User: The target is the Holliday junction branch migration complex subunit RuvA.

Target sequence: MIGRLRGIIIEKQPPLVLIEVGGVGYEVHMPMTCFYELPEAGQEAIVFTHFVVREDAQLLYGFNNKQERTLFKELIKTNGVGPKLALAILSGMSAQQFVNAVEREEVGALVKLPGIGKKNRRTLDC

Starting minibinder: PSPEERERERKLRRLDRVYRRALAYYRRRFRAQGGDDEEGLQQLERALGALFRFRRRLIEEAGQ

Folding the sequences together gives this model.
Amino acid sequence: MIGRLRGIIIEKQPPLVLIEVGGVGYEVHMPMTCFYELPEAGQEAIVFTHFVVREDAQLLYGFNNKQERTLFKELIKTNGVGPKLALAILSGMSAQQFVNAVEREEVGALVKLPGIGKKNRRTLDC
Amino acid sequence: PSPEERERERKLRRLDRVYRRALAYYRRRFRAQGGDDEEGLQQLERALGALFRFRRRLIEEAGQ
């Protein structure tokens, strides 16, 4: 439903950004790789969003481009991969960094996915 | 086949090679750590699969 916001950054509290559009403030959760590319508070930003509606929550996830959003959506459609794990993955490696690692055959970069080698699986599911 | 089609095929073969190596690494590491967190391994394998499906789609659709 909400796919894109163009507005003024009111507040940045990582990983949350508050973007005001027409007098409405939207709280947007972003991967840190996307968040750090945002301009300063008071400046205009464009973010691509994925809107999640649950009985007890309404959540916006934000990205710098459609490619990052598409990757996030692919991740959360995967059984056992929720928004928390998907944000963690994208905070550790942007979509472009993943593409570069594949093209350079840098398998070592790909093994940095959260949760590998530790008992933190349940913390990452939800 | 065109130069773009050959490049796409090269990228897909590289993608498959990198995917197999990453899977082998995760599975080897899982066994080295005692092999008792099978759900954790499956979760990582599914996430890796999603990443590689994403890249495969980009290569096939954009000719990149």

Model: All structures and effects here are computed rather than measured, and reflect how a model judges the interface.

User: What does R29E do to the binder?

Model: Predicted affinity is about unchanged. R29, on helix 1, only grazes target V111, and glutamate finds no lasting partner, so there seems little to lose. The starting design remains the reference, the best so far, on which each mutant is built.

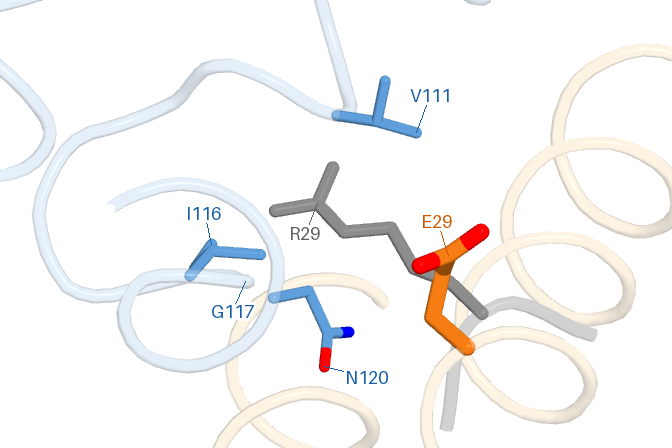
R29E, with the old side chain gray, the new one orange, and target V111, I116, G117 and N120 blue. Each close-up shows one of several predicted models, with close polar atoms joined by dashes; the description keeps to bonds found in a majority of the models.

User: And Q43H, on helix 2?

Model: Predicted affinity falls sharply. Q43 hydrogen-bonds to the backbone of target G80 and rests against G80 and L85, whereas histidine hardly reaches G80. Glutamine's flexible amide probably meets this loop in a way the ring cannot.

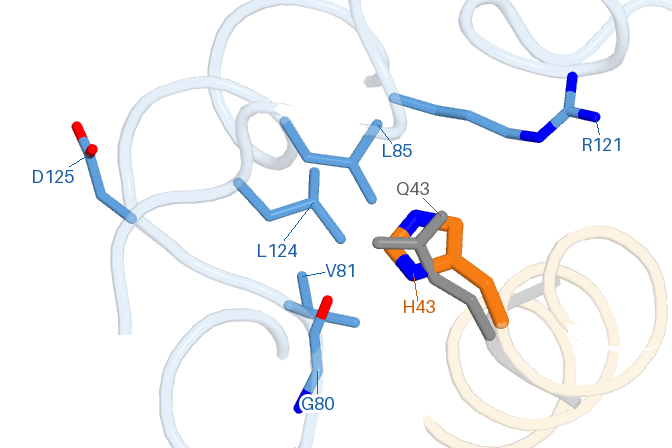
Q43H beside target G80, V81 and L85.

User: What about L51M?

Model: It brings a large predicted gain and becomes the reference. This helix 2 position keeps target L71, F98 and L113 as neighbours and trades L75 for I89. Unbranched methionine may fit this hydrophobic pocket better than leucine. Elsewhere, binder R57 comes near the like charge of target K77.

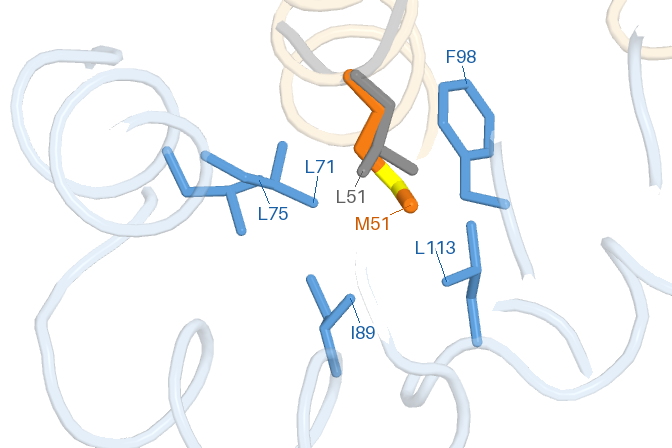
L51M among target L71, L75, I89, F98 and L113.

User: How does R57E fare?

Model: Predicted binding holds about level, and the reference stays. On helix 2, R57 forms a salt bridge with target E74 but lies near K77; glutamate instead sits by the like charge of E74. Binder Y26 also gains a hydrogen bond to the target V111 backbone. With both charges nearby on the target, neither residue may be ideal.

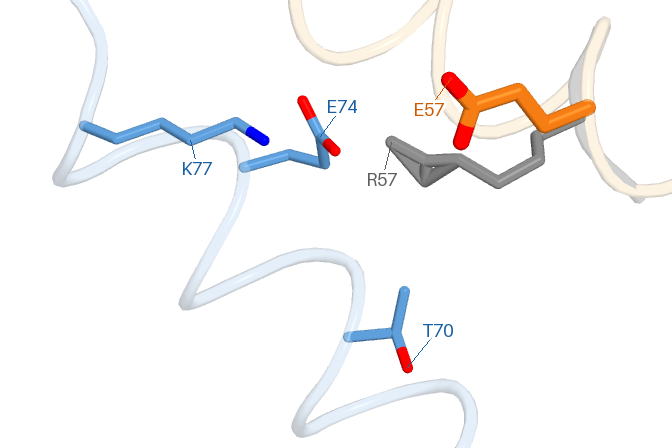
R57E near target T70, E74 and K77.

User: What happens with R21L?

Model: This mutant is far less likely to bind, by the model. R21, on helix 1, pairs with target E105 and lies against V107. The mutant cannot be placed reliably, so its contacts are unknown, but leucine's inability to form that salt bridge is a plausible cause.

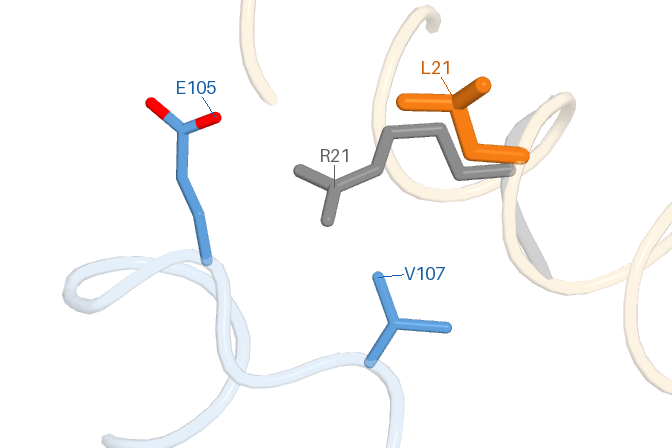
R21L overlaid on the reference pose, with target E105 and V107.

User: And L58E?

Model: Predicted affinity rises, and L58E joins L51M in the reference. Leucine, late in helix 2, only brushes target Q67, while glutamate hydrogen-bonds to it. A polar partner appears to suit that amide better.

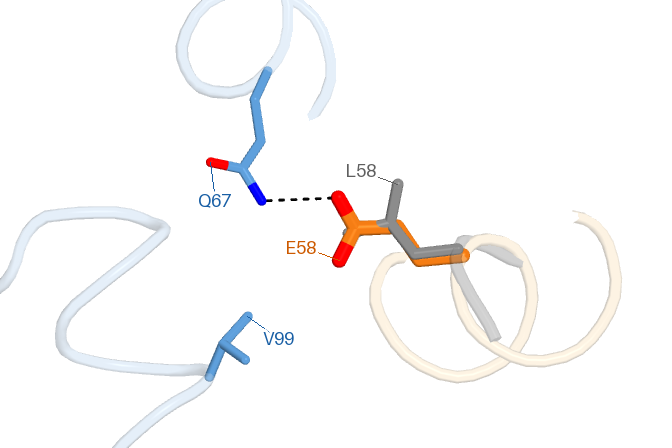
L58E with target Q67 and V99.

User: What does R17K/L48E/R55K do?

Model: It is predicted to weaken binding greatly, leaving no trustworthy pose. In the reference, R17 and R55 form salt bridges with target E105 and E103 respectively, R55 also touches target V99, and L48 skims target I116. Lysine's shorter reach or a new charge near a hydrophobic surface could be responsible, but the effects cannot be separated.

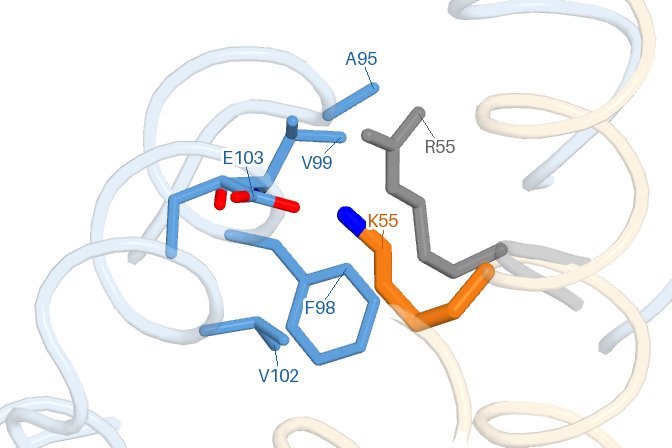
R55K overlaid on the reference pose, with target F98, V99 and E103.

User: How about F54H?

Model: The predicted loss is large. F54, on helix 2, lies across target Q67, T70, L71 and E74, and histidine keeps all but Q67. Binder R55 gains target F98, but M51 loses target L71, and A50 and R53 lose target E74. The larger, more hydrophobic phenyl ring may help seat this whole stretch.

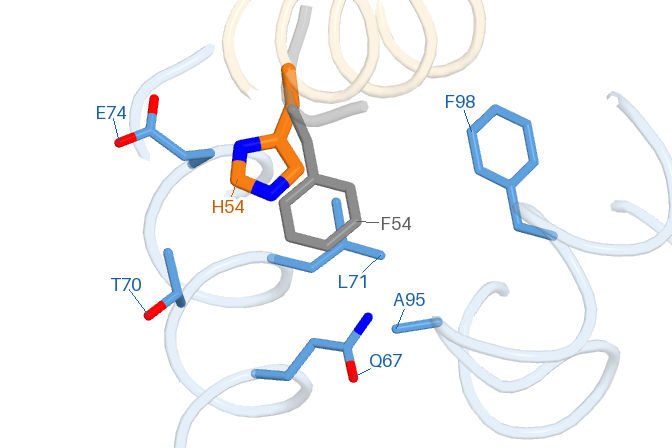
F54H against target Q67, T70, L71 and E74.

User: And K11R/R21G/A50L?

Model: Predicted affinity drops steeply, and the binder's placement becomes uncertain. Beforehand, K11 grazes target E103, R21 engages target E105 and V107, and A50 nestles against target E74 and L75. Losing R21 would fit the R21L result, though glycine may also loosen the helix, and leucine may crowd position 50.

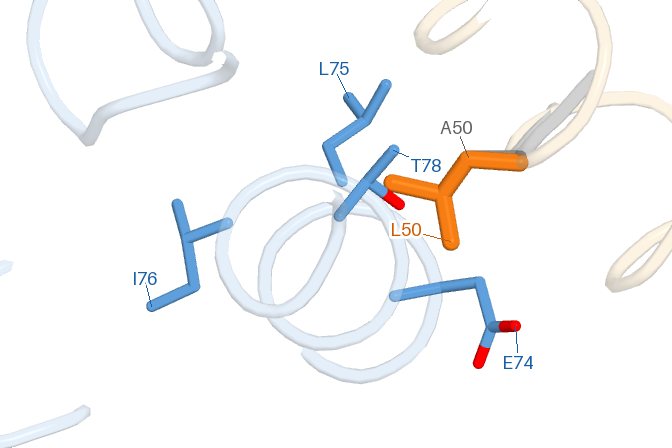
A50L overlaid on the reference pose, with target E74, L75 and T78.

User: What does Y26H change?

Model: Predicted affinity scarcely moves, so the reference keeps Y26. This helix 1 tyrosine hydrogen-bonds to the backbone of target L110 and V111 and touches V111 and I116. Histidine retains only the packing against V111. New contacts, from binder D37 to target K118 and binder L48 to target L113, may compensate.

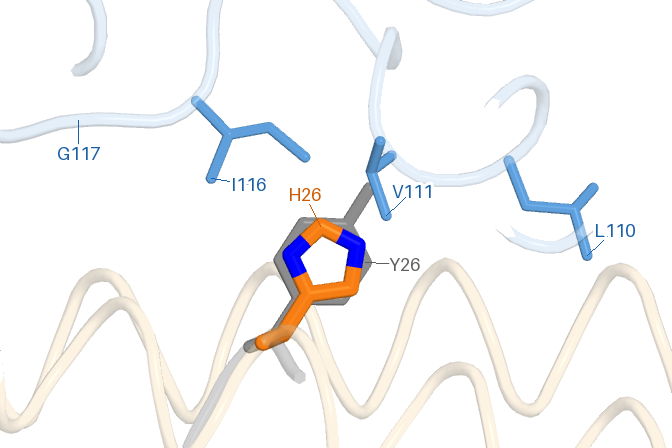
Y26H beside target L110, V111 and I116.

User: What about Q43F?

Model: Binding is predicted to weaken markedly. Phenylalanine touches target G80 and L85 but cannot make glutamine's hydrogen bond to the G80 backbone. The pose shifts, parting binder Y26 from target I116 and binder A50 from target E74. Together with Q43H, this suggests that a ring is no substitute for the amide.

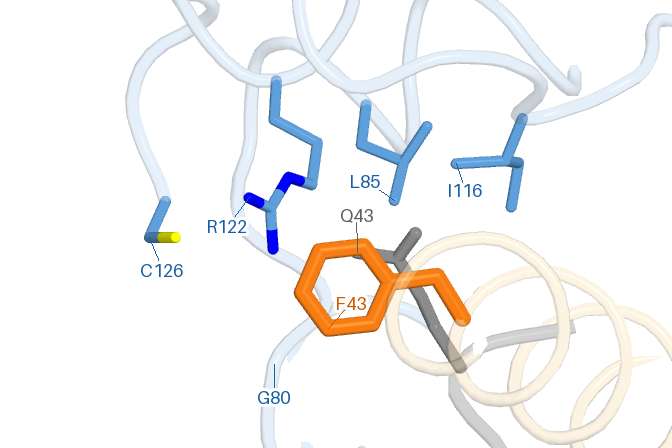
Q43F with target G80, L85 and I116.

User: How does V18M/Y26L/R53Y do?

Model: It gives a large predicted loss, with no dependable pose to inspect. In the reference, V18 sits against target V102 and E105, Y26 bonds to the target backbone at L110 and V111, and R53 makes a salt bridge to target E74 and a hydrogen bond to T78. Crowding or lost polar contacts could matter, but no single substitution can be blamed.

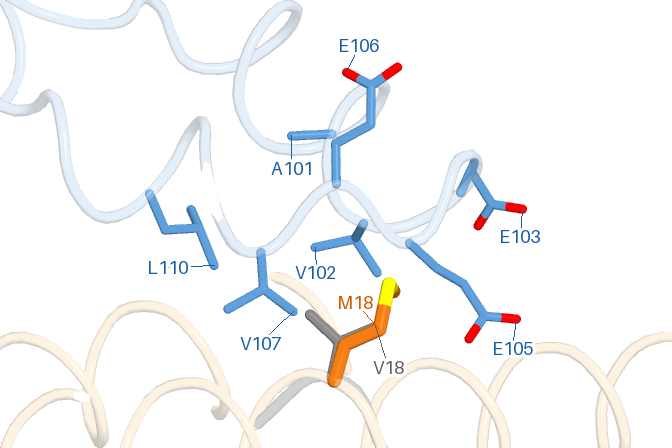
V18M overlaid on the reference pose, with target V102, E105 and V107.

User: And K11G?

Model: The prediction is essentially the same, and the reference stands. K11, on helix 1, has only a glancing contact with target E103, and glycine has no steady one. Binder Y26 also loses target I116. Position 11 seems peripheral.

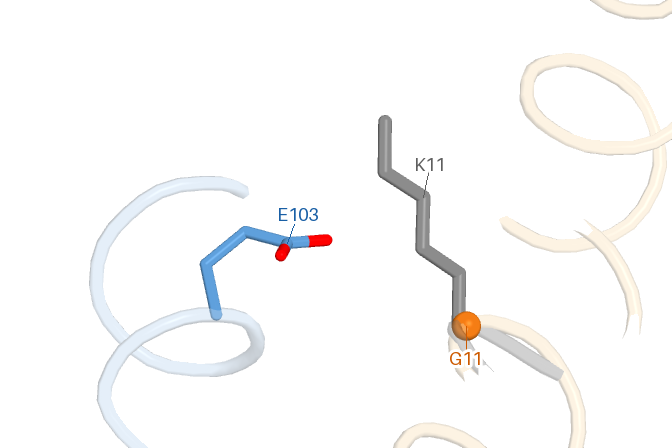
K11G near target E103.

User: What comes of L15F/R17L/F54Y?

Model: By the model, binding becomes much less likely, and no reliable arrangement emerges. Before the change, L15 touches target V102, R17 pairs with target E105, and F54 covers target Q67, T70, L71 and E74. The mutant removes a charge and enlarges two packed side chains, any of which might be costly.

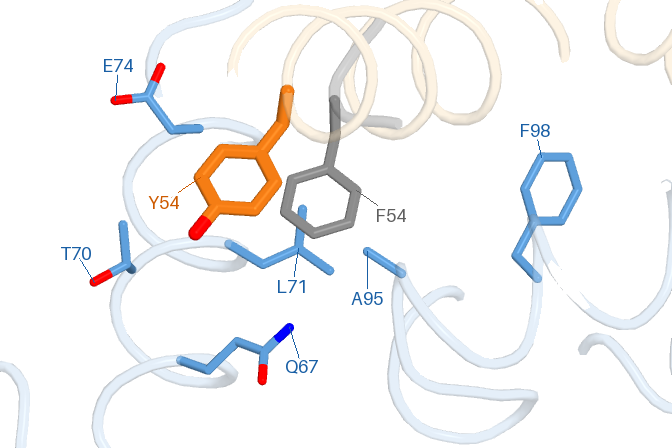
F54Y among target Q67, T70, L71 and E74.

User: What about Y25E/Y26L/F30W?

Model: This set is predicted to strengthen binding, and all three helix 1 substitutions enter the reference. Position 25 adds target V107 to its contact with V111. L26 gives up tyrosine's hydrogen bonds but adds target L113 to V111 and I116. W30 reaches target I116, whereas F30 has no steady contact.

Binder R29 now meets target V111 and I116, and binder Q33 bonds to the target G115 backbone, although binder F52 loses target L110. Broader coverage of this largely hydrophobic loop may explain the gain, which belongs to the set as a whole.

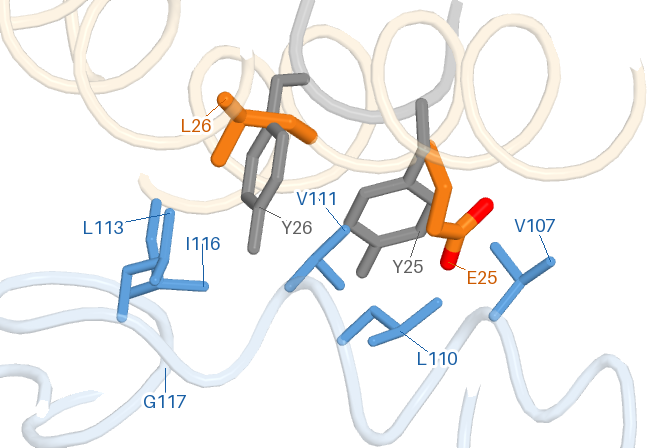
Y26L and Y25E with target V107, V111, L113 and I116.

User: How does A22K fare?

Model: Predicted affinity falls. A22, on helix 1, lightly touches target V107 and V111. Lysine lies against target V107 and L110 and hydrogen-bonds to the L110 backbone, and binder V18 gains target V102. However, E25 loses target V107, and L26 loses target V111 and L113. The long side chain seems to make its contacts at its neighbours' expense.

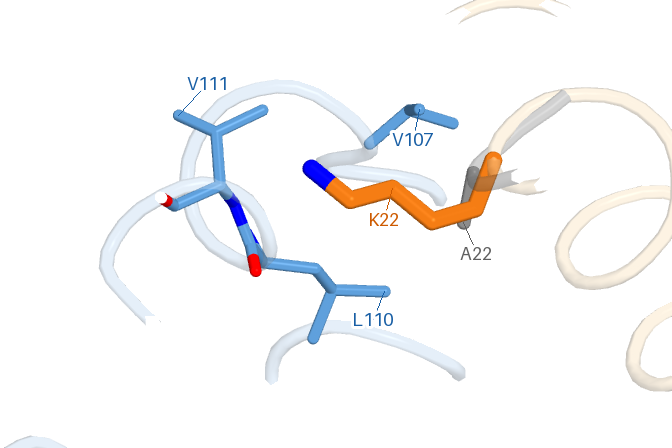
A22K beside target V107, L110 and V111.

User: And E25M?

Model: There is no appreciable predicted change, so E25 stays. Both side chains touch target V107 and V111, which suggests that this contact does not depend on charge.

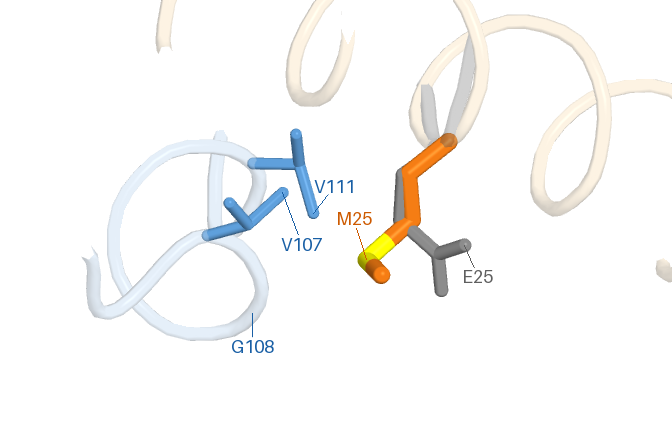
E25M with target V107, G108 and V111.

User: Which design is best overall, and what does this target want from a binder?

Model: The best carries Y25E/Y26L/F30W/L51M/L58E, with a confidently modelled interface and predicted affinity far above the start.

Its sequence: PSPEERERERKLRRLDRVYRRALAELRRRWRAQGGDDEEGLQQLERALGAMFRFRRREIEEAGQ

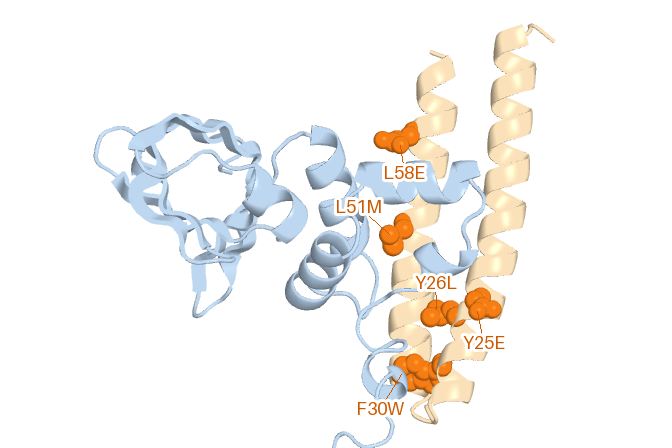
The final complex, with the target pale blue, the binder pale orange and side chains that differ from the start as orange spheres.

On helix 2, the predictions favor a hydrophobic centre: flexible methionine at 51 against target L71, I89 and F98, and phenylalanine at 54 across target Q67, T70, L71 and E74. On either side they favor hydrogen bonds, from glutamine at 43 to the target G80 backbone and from glutamate at 58 to target Q67.

On helix 1, they favor arginine at 21, which joins binder R14 and R17 around target E105. They also favor E25, L26 and W30 as a group, covering target V107, V111, L113 and I116, with small alanine at 22.

Positions 11, 25, 26, 29 and 57 each tolerate the single substitution tried, although R29 gains contacts afterwards. The predictions argue against rings at 43, histidine at 54, lysine at 22 and removing the arginine at 21. Replacing R17, R53 or R55 calls for caution too, but that evidence comes only from combined substitutions.